Fitting a nanobody to a PepSY-like domain

The surface this nanobody covered was a stretch of beta strand, together with the nearby end of a helix and some loops, where hydrophobic side chains sat among charged ones. It belonged to a beta-lactamase-inhibitor-like PepSY-like domain-containing protein from Flavihumibacter petaseus. Every structure and every verdict on binding here was computed, and none was measured.

Target sequence: MQACSQDTEIDLKESDVPPDVVAAFKGKHPTARNVEWEAEKKGGQFYFEADFEEDSLELEVKLAPDGSFLK

Starting nanobody: QVQLVESGGGSVQAGGSLRLSCAASGYDLSDLAVGWFRQAPGKEREGVAALSDADGLYYYADSVKGRFTVSLDNAKNTVYLQMNSLKPEDTALYYCAANTGPSSIRELLESLDYWGQGTQVTVSA

Computed backbone of the complex, before any changes:
Amino acid sequence: MQACSQDTEIDLKESDVPPDVVAAFKGKHPTARNVEWEAEKKGGQFYFEADFEEDSLELEVKLAPDGSFLK
Amino acid sequence: QVQLVESGGGSVQAGGSLRLSCAASGYDLSDLAVGWFRQAPGKEREGVAALSDADGLYYYADSVKGRFTVSLDNAKNTVYLQMNSLKPEDTALYYCAANTGPSSIRELLESLDYWGQGTQVTVSA
């Protein structure tokens, strides 16, 4: 059995993120600051990640291309 | 009564990987902020990683970002910590913790209601 992991991540500008994904994020986190976006592929799954500040914490969320939040 | 039971600790060489598990009973972890903490001898307790399943939020300490991943398996009511690229400074007693009732990651990091006995992780150079 071969272990193969081709995890990648690419920094994105907000304009590179699908509008539905950005809208879903902003709707749920309207007070988020310093938002940084990435496109990620981990474990064969593709998603967008937002890193942001809220309530003095640095937090992350993951969103599918359709704008649904991933766990 | 919430019970949290950690497992998966052990000894590994630097650069290695371990996966910790925390099985919960008496509470659905999907309703809580739940996370992993660690304490090394002579150091203060440190929040390592946490999640809020209801909110889809994740927290990682700066020292572990990119190396550790926290996740929840709702079917097993178990939270995991995947630890990759381990360093000697990751050596510590690791334990999971949760608060009862509505709580945020911020509240969990500031105060713990329930925690497990812990599992030792030792990383040798």

Numbering runs sequentially along each chain, with no antibody scheme. Both chains have a D55 and an L57, so watch whose is whose. Changes always refer to the binder, and each trial was built on the running best.

In the starting model, the binder's CDR2 loop lay along the target's strand, while CDR3 leaned on target L57. From the framework, binder Y60 rested against target E60 and binder K65 formed a salt bridge with target E58.

The first trial was Y59G, in CDR2, where the tyrosine grazed target L57, E58 and L59. Its predicted effect on the binder's hold: looser. The model no longer placed the binder with confidence. Glycine removes the ring and frees the backbone, so the tyrosine may have been steadying the loop despite its light contact.

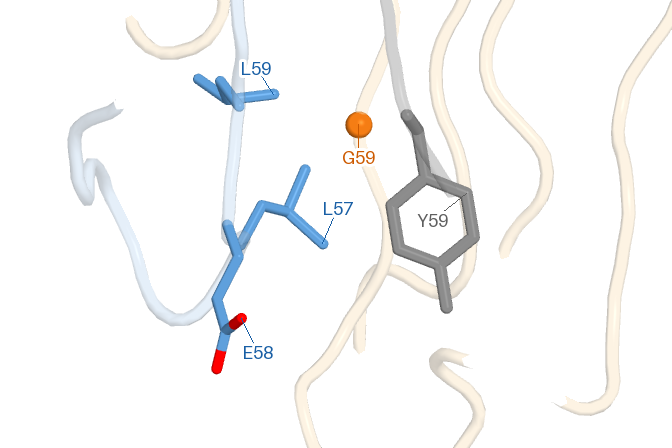
Y59G beside target L57, E58 and L59, with the old side chain gray, the new one orange and target residues blue, as in all the close-ups. In every panel, a dashed line is a polar contact in that particular model; the discussion ignores those that don't recur across predictions.

Next came Y58F/L109I. Binder Y58, in CDR2, paired backbone to backbone with target E60 and hydrogen-bonded to the backbone of target K71, while binder L109, in CDR3, rested on target L57. The way I read the prediction, this was a loss for binding. No reliable pose emerged. Phenylalanine lacks the hydroxyl and isoleucine branches closer to the backbone, and either difference could have been responsible.

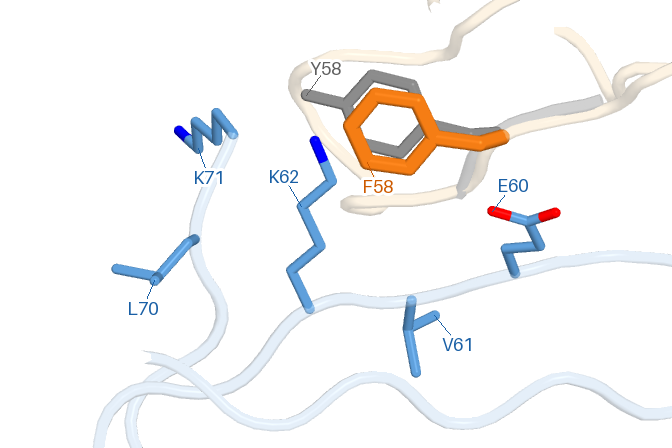
Y58F with target E60, V61, K62, L70 and K71.

The third trial, A33V, altered a CDR1 alanine that had no lasting contact with the target. Judged against the running best, it improved predicted binding and was carried forward. The valine made no lasting contact either, so the interface offered no explanation. Perhaps it filled space within the nanobody and supported the binding loops.

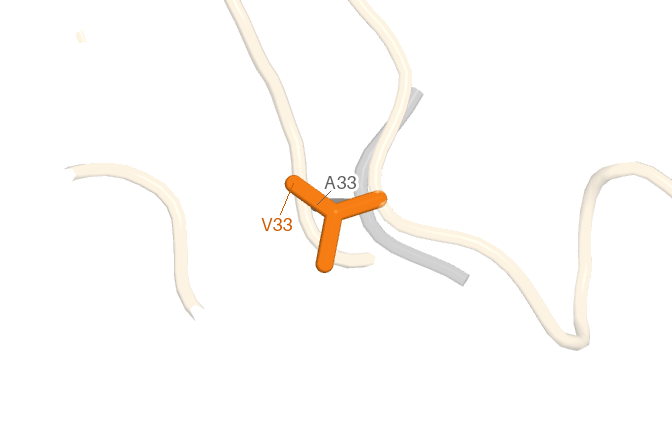
A33V, with no target residue near enough to be drawn.

In D53S/I105M, the CDR2 aspartate had formed a salt bridge with target K71, and the CDR3 isoleucine had leaned on target L57. The predicted effect on binding went down as unfavorable. Serine only brushed K71. Methionine reached both target L57 and L59, while binder Y59 shifted from the first of those leucines to the second. The lost charge pair or the rearranged packing could have been the cost, but this trial could not separate them.

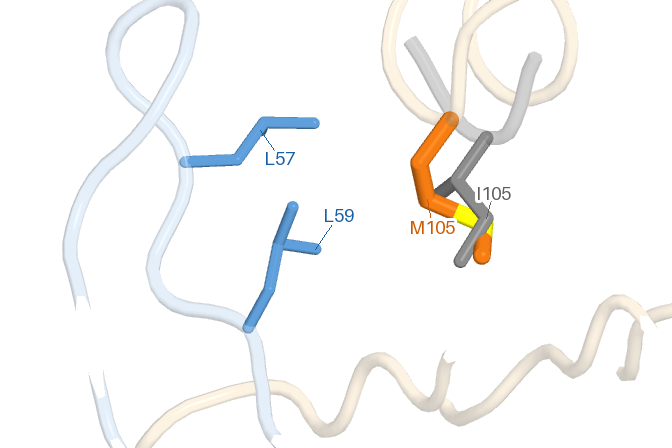
I105M against target L57 and L59.

L57F/Y58R replaced two neighbors in CDR2. Binder L57 had nestled against target H29, F52 and V61, and binder Y58 had made the backbone pairing with target E60. Going by the model, the pair probably impaired binding, and severely. The binder had no dependable placement. A rigid ring might not have fitted the leucine's niche, or arginine might have unsettled the strand pairing.

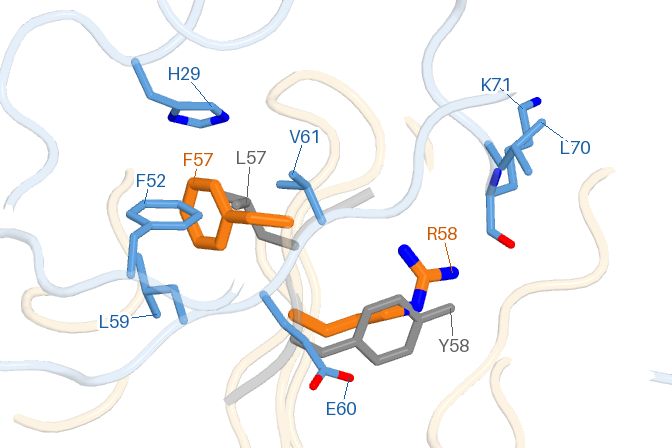
L57F/Y58R among target H29, F52, L59, E60, V61, L70 and K71.

The sixth trial was R106L/E110L, both in CDR3. The arginine lay against target D55, and the glutamate had no regular partner on the target. The computed call: worse. Binder L106 settled on target L57 instead, and binder L110 remained out of contact. Giving up a positive charge beside an aspartate may have hurt, as may placing a greasy side chain where it had no target surface to cover.

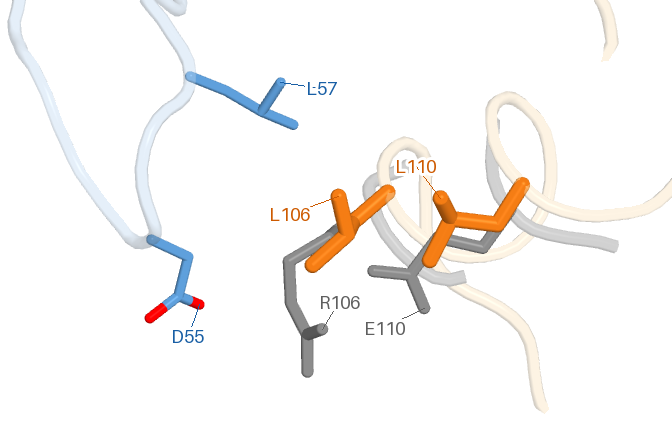
R106L/E110L with target D55 and L57.

Y59R returned to the CDR2 tyrosine, which in the running best sat against target L57. The expected hold on the target: much looser. The model found no convincing pose. With both glycine and arginine faring poorly here, length alone seemed no substitute for an aromatic ring beside the target's leucines.

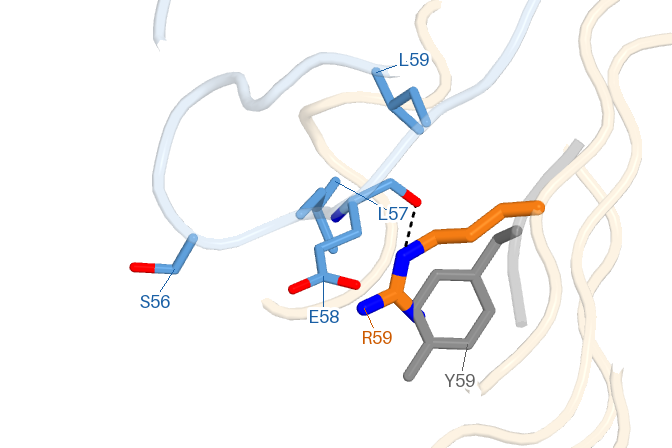
Y59R alongside target S56, L57, E58 and L59.

Then came D55L, at a CDR2 aspartate that only just reached K28 on the target's helix. As I see it, this was a large loss for predicted binding. The binder's position became uncertain, which so faint a contact did little to explain. The loop, as it then stood, may have tolerated leucine poorly.

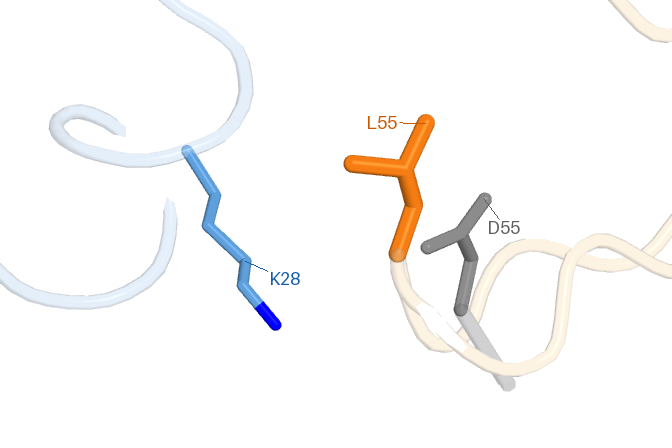
D55L near target K28.

The ninth trial was G56A/D113E. The CDR2 glycine skimmed target E60, V61 and L70, and the CDR3 aspartate made no sustained contact. Against the running best, the pair conferred greatly improved binding in the prediction, and both changes were kept. The alanine lightly touched the same residues plus target K28, F69 and K71, and binder D53 now packed against K71. Binder E113 stayed off the target. A methyl group could have filled a small gap and stiffened the loop, although neither change was tried alone.

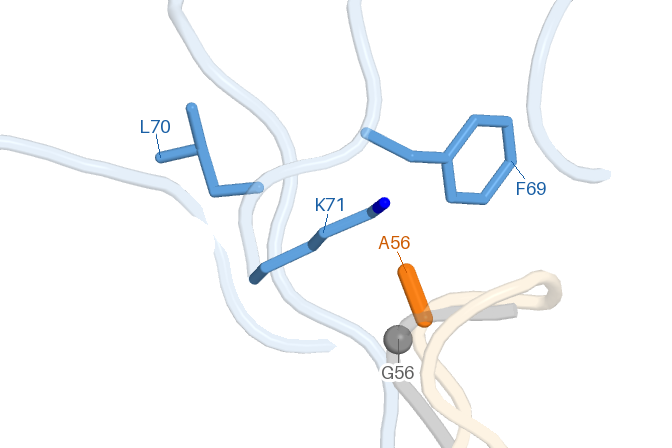
G56A beside target F69, L70 and K71.

A56V/I105Q altered that alanine, with its light contacts around target F69, L70 and K71, and the isoleucine resting on target L57. The modelled effect on binding was strongly unfavorable. No trustworthy pose remained. Valine's branch might have crowded the loop, and glutamine brought a polar amide to a hydrophobic contact, so both were suspects.

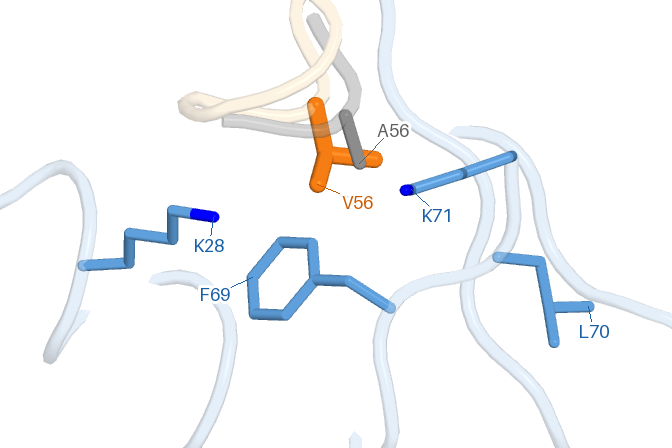
A56V with target K28, F69, L70 and K71.

D55I followed, at a point when binder D55 made a hydrogen bond with target K28 that involved the backbone. By the prediction, it probably made no real difference to binding, and it was not kept. Isoleucine preserved the bond and added packing against K28, while binder A56 pressed closer to target K71. Evidently the acid was dispensable here. The contrast with D55L could reflect side-chain shape, or the alanine that had since arrived next door.

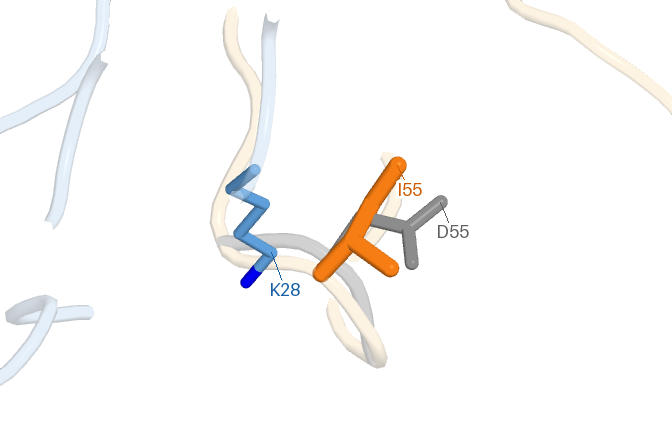
D55I next to target K28.

The twelfth trial was D53W/A56L. Binder D53 held target K71 through a salt bridge, packing and a backbone hydrogen bond, and binder A56 lightly touched the same lysine and its surroundings. The call from the model: worse. Tryptophan kept only the packing, while leucine pressed against target F69, L70 and K71. Fuller contact brought no benefit, perhaps because two enlarged side chains were too much for this corner.

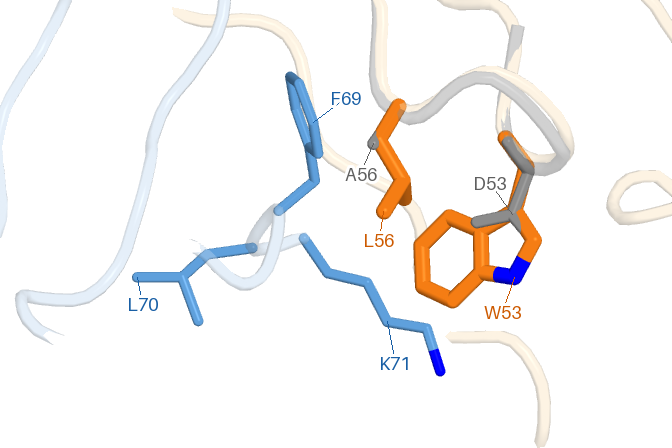
D53W/A56L against target F69, L70 and K71.

A56V/Y58I changed the alanine near the target's terminal loop and the tyrosine whose backbone paired with target E60. Its effect on the computed hold: far looser. Isoleucine kept the pairing and packed on E60, and binder L57 gained contact with target H29. However, valine no longer reached target K28 or F69, and binder D55 lost its hydrogen bond to K28. The branched side chains may have shifted the loop away from that lysine.

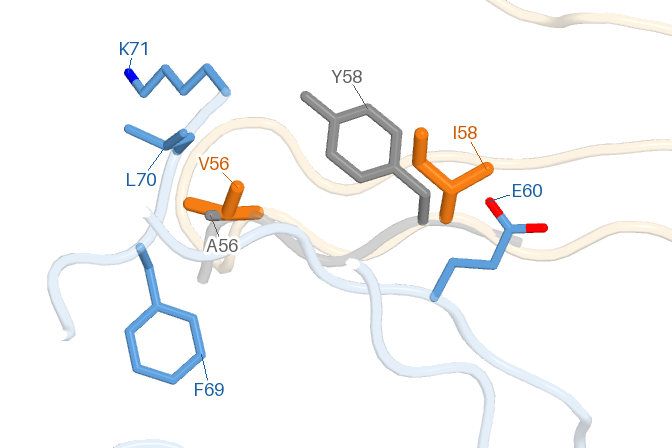
A56V/Y58I with target E60, F69, L70 and K71.

D53F revisited the aspartate that was salt-bridged, hydrogen-bonded and packed against target K71. To my eye, the prediction made it a non-event for binding, and the aspartate stayed. Phenylalanine retained only the packing. A ring lying along the lysine's hydrocarbon stem may have compensated for the polar bonds, which suggested that losing the salt bridge was not by itself enough to explain the earlier results with serine and tryptophan.

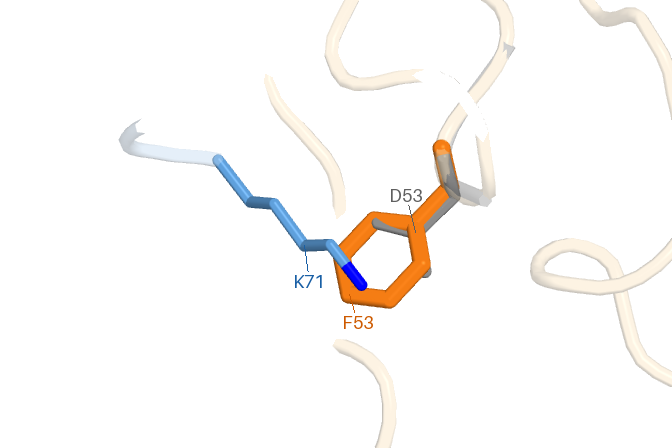
D53F beside target K71.

I105R changed only the CDR3 isoleucine that leaned on target L57. Compared with the running best, it left predicted binding greatly diminished. The arginine found no stable contact, and binder L109 also came off target L57. A charged group was probably a poor match for this hydrophobic spot, and it seemed to disturb the neighboring packing as well.

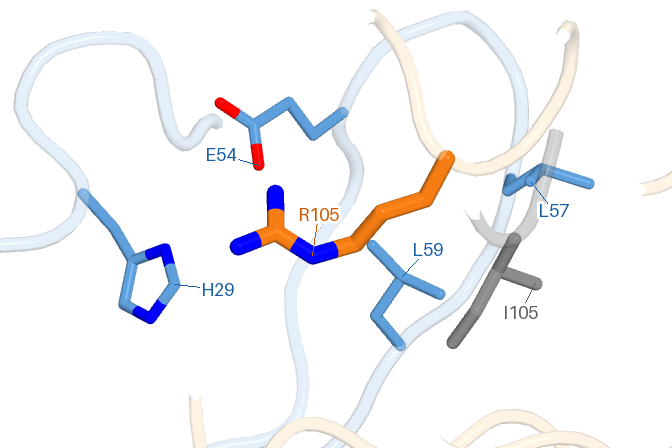
I105R with target H29, E54, L57 and L59.

In A56S/R106N, the alanine had brushed target K28, E60, V61 and the terminal loop, while the arginine had lain across target D55 and L57. The expected effect on binding was recorded as heavily unfavorable. Serine kept the light contacts except for K28, and asparagine kept L57 but lost D55. A hydroxyl in a partly hydrophobic corner, or the missing positive charge, could account for it.

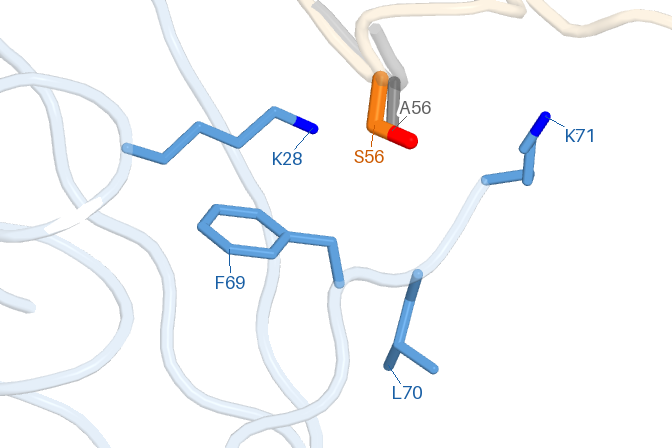
A56S near target K28, F69, L70 and K71.

L57I/R106S replaced the binder leucine that rested on target F52 and L59, and the arginine spanning target D55 and L57. In the model, this probably weakened binding. Isoleucine touched target H29, L59 and V61 but left F52, and serine scarcely reached either of the arginine's partners. Every replacement of R106 thus lost packing on target D55 and fared worse, though always alongside another change.

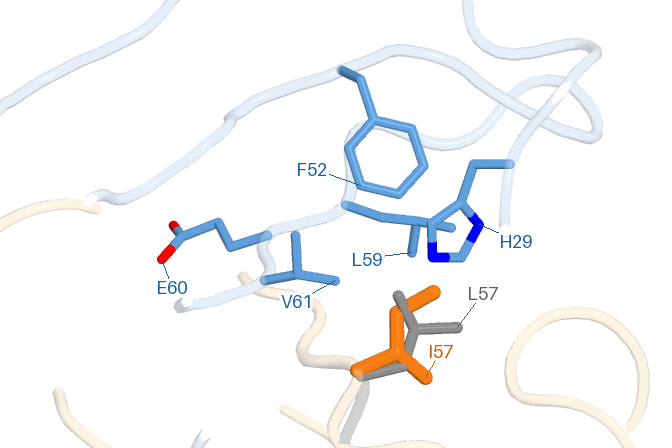
L57I among target H29, F52, L59, E60 and V61.

The best design overall was the one from the ninth trial, carrying A33V/G56A/D113E. Its predicted binding was far better than that of the start, with moderate confidence in the modelled interface.

Final nanobody: QVQLVESGGGSVQAGGSLRLSCAASGYDLSDLVVGWFRQAPGKEREGVAALSDADALYYYADSVKGRFTVSLDNAKNTVYLQMNSLKPEDTALYYCAANTGPSSIRELLESLEYWGQGTQVTVSA

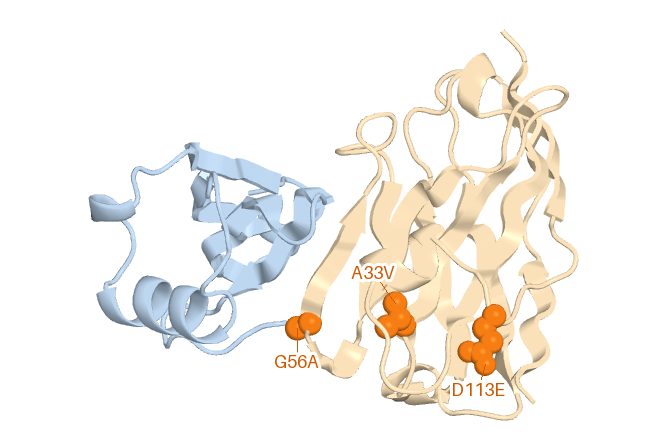
The final complex, with the target pale blue, the binder pale orange and side chains that differ from the start as orange spheres.

The predictions favored a binder that paired with the target's strand and covered the hydrophobic residues along it. In CDR2, that meant Y58 with its backbone against target E60, leucine at 57 on target F52 and L59, and aromatic Y59 over target L57 and L59. In CDR3, hydrophobic I105 and L109 covered target L57, and long, positive R106 reached target D55. Framework Y60 and K65 met target E60 and E58 but were never varied, nor was binder D62, whose negative charge sat close to that of E58.

Toward the target's helix and terminal loop, the models preferred a small alanine at binder 56, though the evidence came only from paired changes. They accepted aspartate or phenylalanine at 53 and aspartate or isoleucine at 55, and favored valine at 33 behind the interface. The clearest things to avoid were glycine or arginine at 59, arginine at 105 and, at least beside G56, leucine at 55. Less certainly, the predictions argued against larger or polar side chains at 56, replacing L57 or Y58, and shortening R106.